Side-chain changes in a minibinder against beta-phosphoglucomutase

The target was beta-phosphoglucomutase from Pseudoalteromonas.

Target sequence: MITTVLFDFDGTLVDSESLHFQCWNNILAPYGIAYDEVEFCQRYSGRPTLASAKEVVTQHNLAISAETLAQQKNDQFAKVAATSLPLLMPYALEILQHCREDGFKIGLVTGSTRDEVMPILHGYELAEYFACVVTKDDVSEPKPAPQPYLLGLSLLGANAQQSLAIEDTHTGSMSAKSAGLRVAVVPNTHTLTQDFSHADGRFANLADLYQQLLQIRK

Starting binder sequence: MDFRALVRREFERQVARARREGKFSPVALYRGFQGLFERPGLTEADRREIRRIAREYNPRYLELYQEARR

Backbone model:
């Protein structure tokens, strides 16, 4: 019986991939580089900023270090996040409301930093749904390592075998699986073709996922 | 189906609402767009296209959001 739900953030609850993409193109424009959004997100979605920066520097023979480029991207995203509010993914508010009404413990486990996440949670008044918020800042080994989800379980006092992770990427879903959670994936436009053979379920949207969660709980 | 017209109309409705009420609610905007996603006869591909278009209103939405937070 599932009693706990741990949500991924980017691409699962919040349509933030477009914003990350815009930030990348903004910092790369001085180098004469402009990516197509579909191509960029298919290649880099769900990947750590530094790993993506290493590939961009190498692919384009940039004279800037990957570390400096990654910092420029982080700075650009933080600036935009302080003045911007990305759209929620379809049914994101509804699934949070339903989980709370039905007595689930709810946590957030994100690969984003606290400075990137909290303004969005506050802007949508979502922070109150989460009994814990685990960010990149809270761990030494990010997704796909299990540490982020293990920390979420610990903070909630939750049993992995009674916990469901909801993810949109291979990287995030592997992290949760490695931590021993049940895993449901809701791929988005940018992650549809990723490998989810390890997941316990794959759904078209959060509403369909929640209907299945209700059946399992009953 | 003219998804651009649907999205623009919904955004303009929410702007008019915010001006009339003296405040702008990100939750209200989300609920309006969610109503577009729930229209009968849409495929998942249609819903993705509507969302892609809705992102084009993000800068204007942000202006009104920032004013509402003052």
């Amino acid at each position: 019986m599932i009693t706990t739900v741990l949500f991924d953030f980017d691409g699962t609850l919040v349509d933030s991939e477009s914003l990350h993409f815009q930030c990348w193109n903004n910092i790369l424009a001085p180098y004469g580089i402009a990516y197509d959004e579909v191509e960029f997100c298919q290649r880099y979605s769900g990947r750590p900023t530094l790993a993506s920066a290493k590939e961009v520097v190498t692919q384009h023979n940039l004279a800037i270090s990957a570390e400096t480029l990654a910092q420029q991207k982080n700075d650009q995203f933080a600036k935009v996040a302080a003045t911007s509010l990305p759209l929620l993914m379809p049914y994101a508010l509804e699934i949070l409301q339903h989980c709370r009404e039905d007595g689930f413990k709810i946590g957030l486990v994100t690969g984003s930093t606290r400075d990137e996440v909290m303004p969005i949670l506050h802007g949508y008044e979502l922070a109150e749904y989460f009994a814990c918020v685990v960010t990149k800042d809270d761990v030494s080994e990010p997704k796909p390592a299990p540490q982020p989800y293990l920390l979420g379980l610990s903070l909630l006092g939750a049993n992995a075998q009674q916990s469901l992770a909801i993810e949109d990427t291979h990287t995030g879903s592997m992290s949760a699986k490695s931590a021993g959670l049940r895993v449901a994936v809701v791929p988005n436009t940018h992650t549809l073709t990723q490998d989810f053979s390890h997941a316990d379920g794959r759904f078209a949207n959060l509403a369909d996922l929640y209907q299945q969660l209700l059946q399992i709980r009953k | 189906m003219d998804f651009r017209a649907l999205v623009r109309r919904e955004f303009e409705r929410q702007v008019a609402r915010a001006r009339r009420e003296g405040k702008f609610s990100p939750v209200a905007l989300y609920r309006g767009f969610q109503g577009l996603f729930e229209r009968p006869g849409l495929t998942e591909a249609d819903r993705r296209e509507i969302r892609r278009i809705a992102r084009e209103y993000n800068p204007r939405y942000l202006e009104l959001y920032q004013e509402a937070r003052r």

All structures and effects described here came from comparing computed predictions, and none was measured.

The first candidate carried F37->Y in the binder's second helix, where phenylalanine had rested on target loop residue P90. The prediction was that it enhanced binding, and it became the working design. Y37 reached both P90 and Y91, while binder V27 and Q66 gained contacts with target Y124 and T83, respectively. The broader contact probably explained the gain.

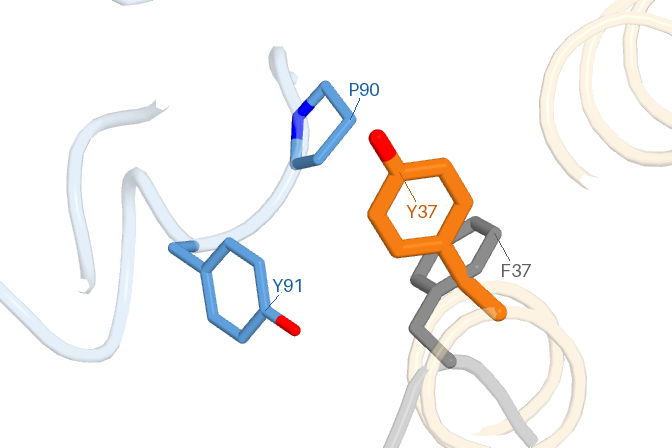
F37->Y beside target P90 and Y91, with the old side chain gray, the new one orange and target residues blue. Each close-up shows one of several predicted models, with close polar atoms joined by dashes; the discussion ignores those that don't recur across predictions.

In the third helix, L62->M replaced a leucine that touched target S84. Predicted affinity afterward stood far below that of the working design. The binder could not be placed reliably, so there were no contacts to explain why so conservative a mutation cost so much in this setting.

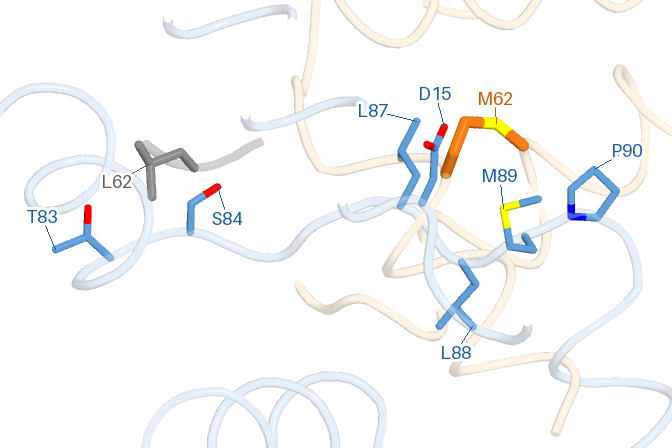
L62->M, overlaid on the earlier pose near target T83, S84 and L87.

Next door, Y61->W replaced a tyrosine that lay against target L85 and hydrogen-bonded to Y124. It left the modelled hold on the target much looser, with no dependable bound arrangement. Losing the hydroxyl or having to fit a larger ring may have been responsible.

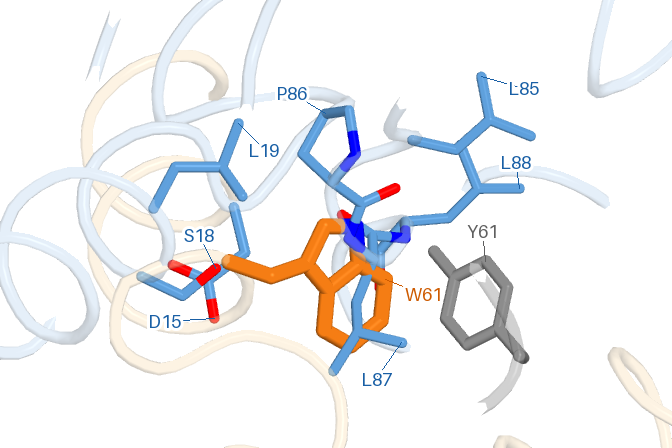
Y61->W, overlaid on the earlier pose near target L85, P86 and L87.

The next candidate combined Y30->H, R51->F and L62->M. Binder Y30 had touched target L88, L93 and E94, with hydrogen bonds to E94 and the backbone of Y91 and A92. Binder R51 had formed a salt bridge with target D15 and leaned on M89 and P90, and binder L62 had met target S84. In silico, affinity improved greatly, and all three mutations entered the working design.

H30 kept both leucine contacts and the bond to E94. F51 lay against target D15, L87, M89 and P90, M62 spanned target S84 and L85, and binder R55 now reached L87 too. A phenyl ring plausibly suited this largely nonpolar loop, although no single mutation could be credited. Since L62->M had fared badly alone, its effect apparently depended on the rest of the sequence.

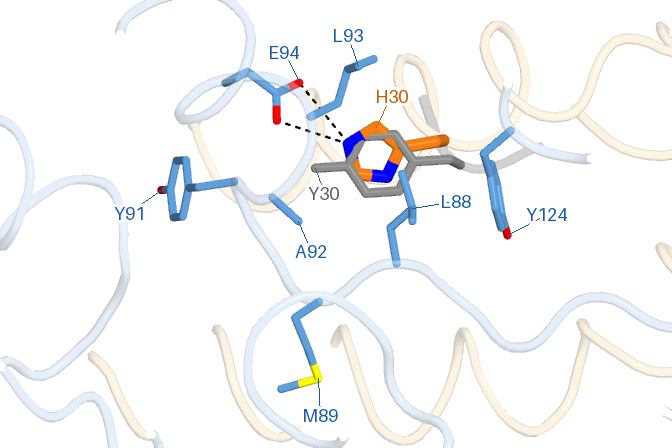
Y30->H among target L88, Y91, A92, L93 and E94.

E44->W put a bulky ring in the third helix, where glutamate had touched target A204. The prediction made it a heavy loser for binding, and no trustworthy complex emerged. This spot beside a target loop may have been a poor fit for a large hydrophobic group.

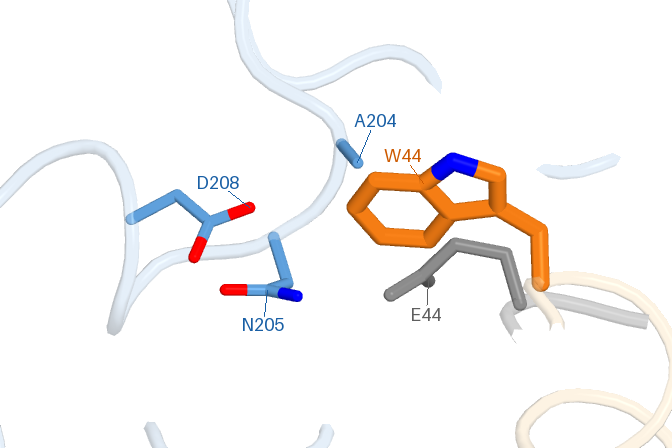
E44->W, overlaid on the earlier pose near target A204, N205 and D208.

R31->N, Y37->W and M62->Q came together. Binder R31 had only grazed target L93 and Q97, Y37 had rested on target P90, and M62 on target S84 and L85. Under these mutations, expected affinity went down sharply, and the binder's position became uncertain. Crowding at position 37 or added polarity beside L85 could have contributed, but the effects were inseparable.

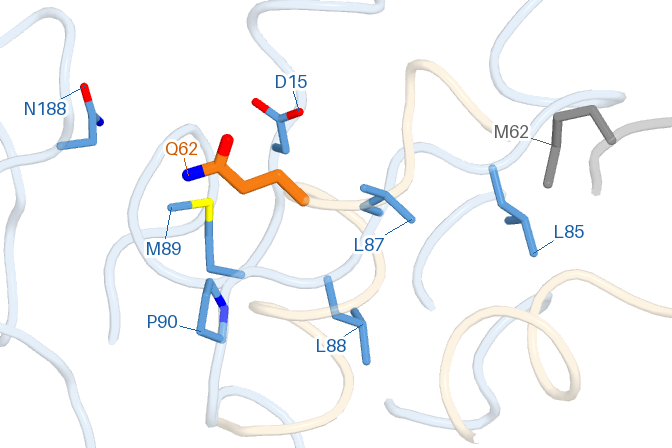
M62->Q, overlaid on the earlier pose near target L85, L87 and L88.

R31->W then changed only the arginine that skimmed L93 and Q97 on a target helix. The computed verdict was reduced binding. W31 did settle against L93, but binder R55 lost its contact with target L87, suggesting that a local gain in packing had disturbed the fit elsewhere.

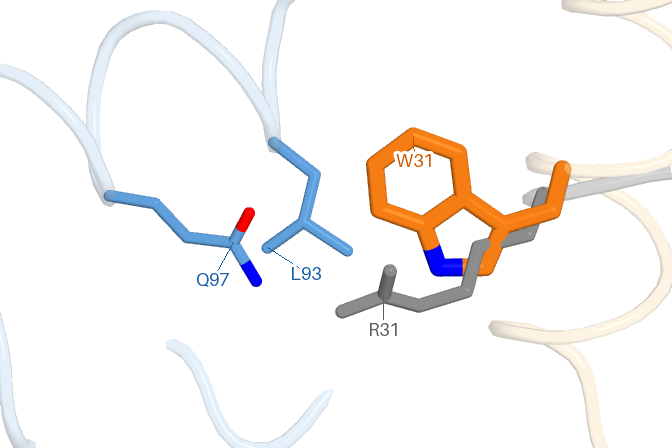
R31->W beside target L93 and Q97.

Another candidate altered the second helix with H30->M, Q34->F and Y37->L. The histidine had touched target L88 and L93 and bonded to E94. The glutamine had contacted target Y91 and E94 and bonded to the Y91 backbone, and the tyrosine had covered P90. Modelled affinity stood well beneath that of the working design, without a reliable placement. Neither methionine nor phenylalanine could reproduce those hydrogen bonds, which was one likely cause.

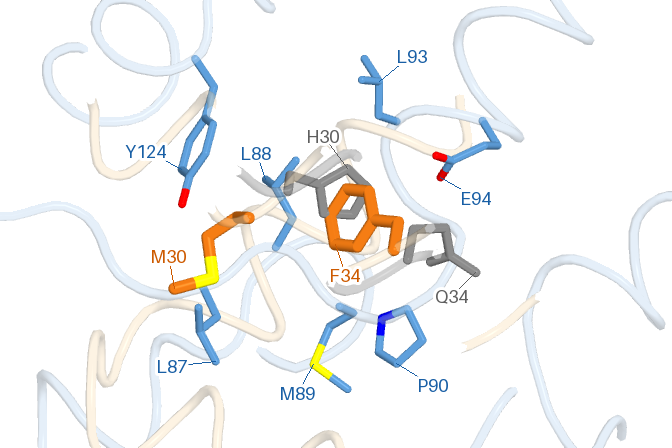
H30->M and Q34->F, overlaid on the earlier pose near target L88, P90, L93 and E94.

R55->E reversed the charge of a third-helix residue that touched target D15 and L87 and formed salt bridges with target D15 and E37. It left the predicted hold tighter and was carried into the working design. E55 sat against D15, bringing two negative charges close, while binder R69 gained a hydrogen bond to the backbone of target A82. That bond may have helped, but the local contacts did not explain the improvement.

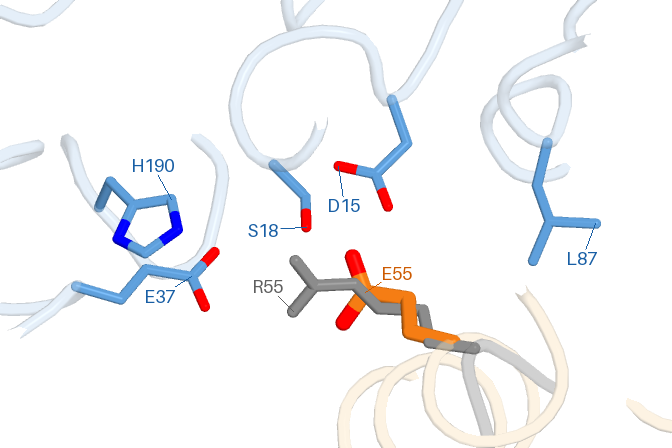
R55->E with target D15, S18, E37 and L87.

R31->N and Q34->F were then paired, replacing the arginine that brushed target L93 and Q97 and the glutamine that met target E94 and bonded to the Y91 backbone. In silico, affinity declined steeply relative to the working design, and no convincing complex formed. Loss of the backbone bond was again a reasonable suspect, though neither mutation was tested alone.

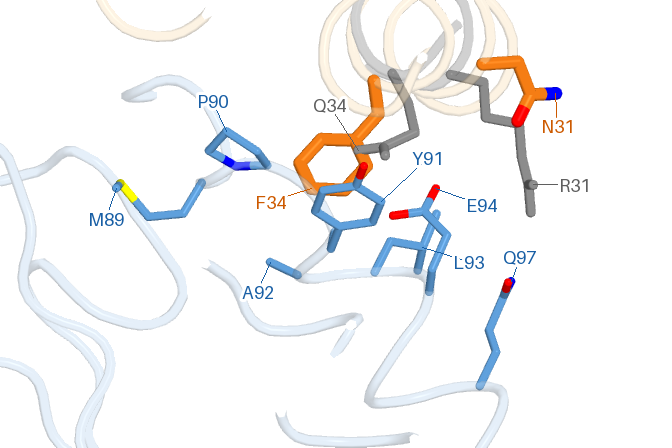
Q34->F and R31->N, overlaid on the earlier pose near target Y91, L93, E94 and Q97.

Near the end of the third helix, Y65->R and Q66->N replaced a tyrosine lying across target T83, S84 and L85 and a glutamine bonded to both the side chain and backbone of T83. The pair was a predicted winner for binding and joined the working design. R65 made only glancing contact with target L85 and G123, while N66 stayed against T83 and kept the backbone bond. Binder R69 lost its bond to target A82. These sparser contacts offered no clear reason for the gain.

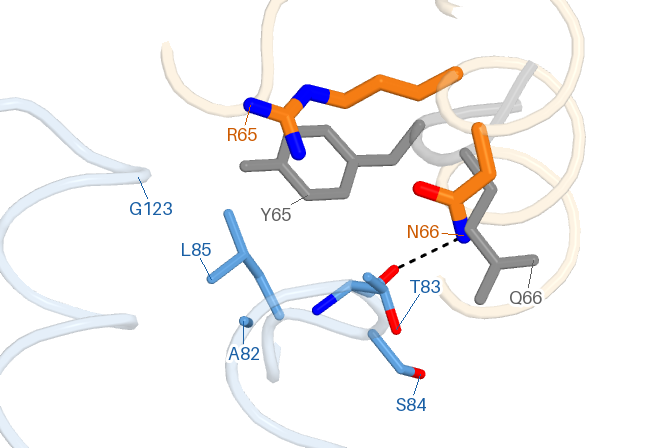
Q66->N and Y65->R beside target T83, S84, L85 and G123.

V27->I, Q34->M and Y37->S changed a valine touching target Y124, the glutamine bonded to the target's Y91 backbone, and the tyrosine on target P90. Under this combination, computed affinity went down. I27 still met Y124, and M34 lay against Y91 and E94 without the hydrogen bond, but S37 found no lasting partner. Binder H30 and R31 both lost target L93, and binder E55 came near the like charge of target E37. The missing bond and ring probably mattered, though their shares were unknown.

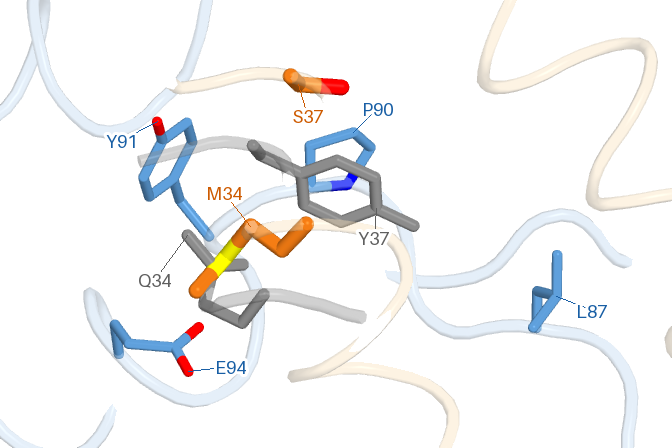
Q34->M and Y37->S beside target P90, Y91 and E94.

R47->P replaced a third-helix arginine that scarcely reached target Y91. The prediction called for greatly reduced binding. P47 touched target P90, but binder V27 and R31 lost their contacts with target Y124 and L93, and binder E44 lost a hydrogen bond to target N205. Proline lacks the backbone hydrogen that a helix relies on, so it may have distorted the binder and shifted distant contacts.

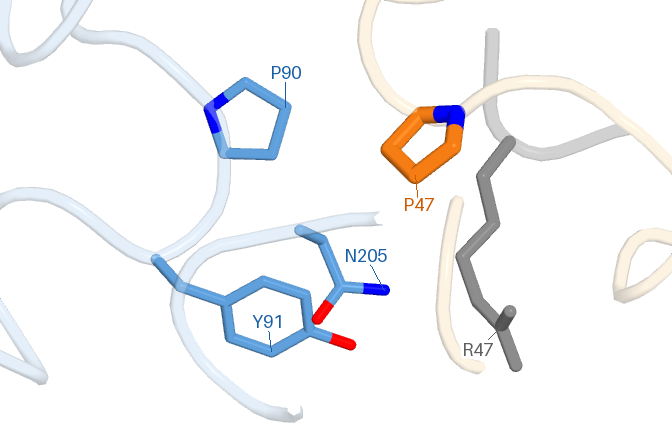
R47->P with target P90, Y91 and N205.

H30->V, E44->M and N58->L replaced three hydrogen-bonding residues. On the target, the histidine had bonded to E94 beside L88 and L93, the glutamate to N205 beside A204, and the asparagine to the L85 backbone beside L87. Expected affinity stood far below that of the working design, and the binding geometry was unresolved. Giving up all three polar links was a plausible cause, with no way to apportion the loss.

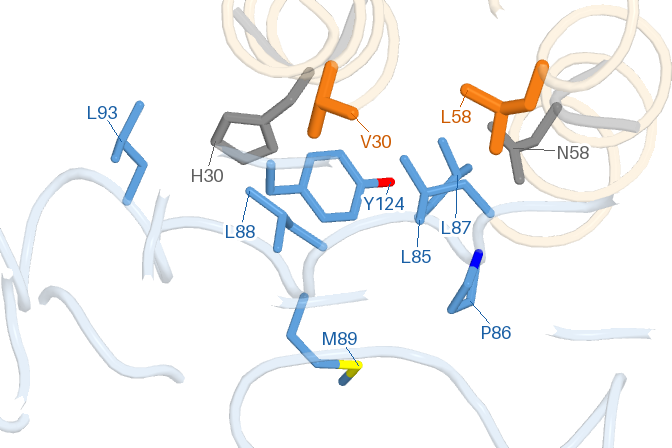
H30->V and N58->L near target L85, L87, L88 and L93.

N58->Y changed only that third-helix asparagine, which touched target L87 and bonded to the L85 backbone. It left the modelled hold looser. Y58 retained a bond to that backbone, spread over target L85, P86 and L87, and added a bond to Y124, while binder R48 lost contact with target L192. The larger ring may have nudged the helix away from its other partners.

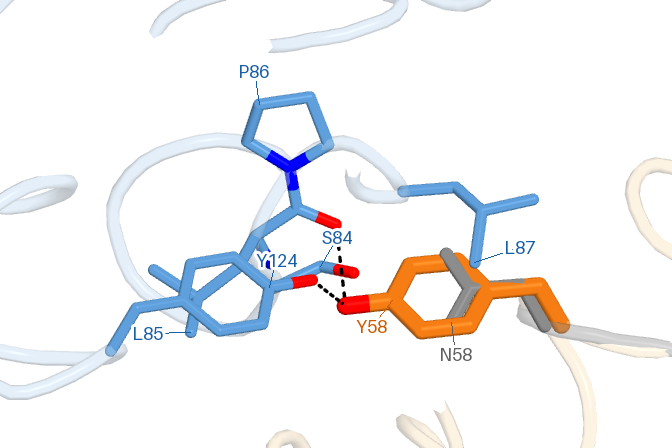
N58->Y among target L85, P86, L87 and Y124.

The best design overall therefore carried Y30->H, F37->Y, R51->F, R55->E, L62->M, Y65->R and Q66->N. Its predicted binding was far better than that of the start, and its interface was modelled with confidence.

Final binder sequence: MDFRALVRREFERQVARARREGKFSPVALHRGFQGLYERPGLTEADRREIFRIAEEYNPRYMELRNEARR

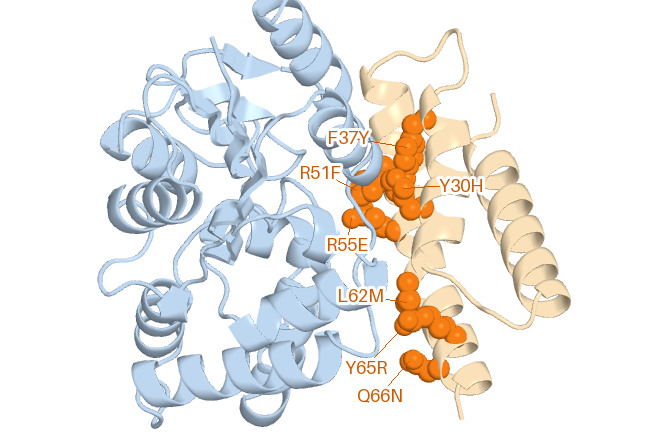
The whole final complex, with the target pale blue, the binder pale orange and side chains that differ from the start as orange spheres.

The predictions favored a binder whose two contacting helices covered the target stretch from T83 to E94 with a mixture of nonpolar packing and hydrogen bonds. For packing, they favored aromatic rings at binder positions 33, 37 and 51 around target L87, M89 and P90, and compact nonpolar residues at 26 and 27 against target Y124. Methionine at 62 suited target S84 and L85, but only in the company of binder H30 and F51. For hydrogen bonding, they favored polar side chains: binder H30 and E44 reached target E94 and N205, while binder Q34, N58 and N66 reached the target backbone at Y91, L85 and T83. Glutamate was preferred to arginine at 55, despite the nearby target D15.

The predictions disfavored candidates that traded those polar links for hydrophobic groups, as well as tryptophan at binder position 31, 44 or 61, tyrosine at 58 and proline at 47. Extra contact at one position was a poor guide to predicted affinity when other parts of the interface lost theirs.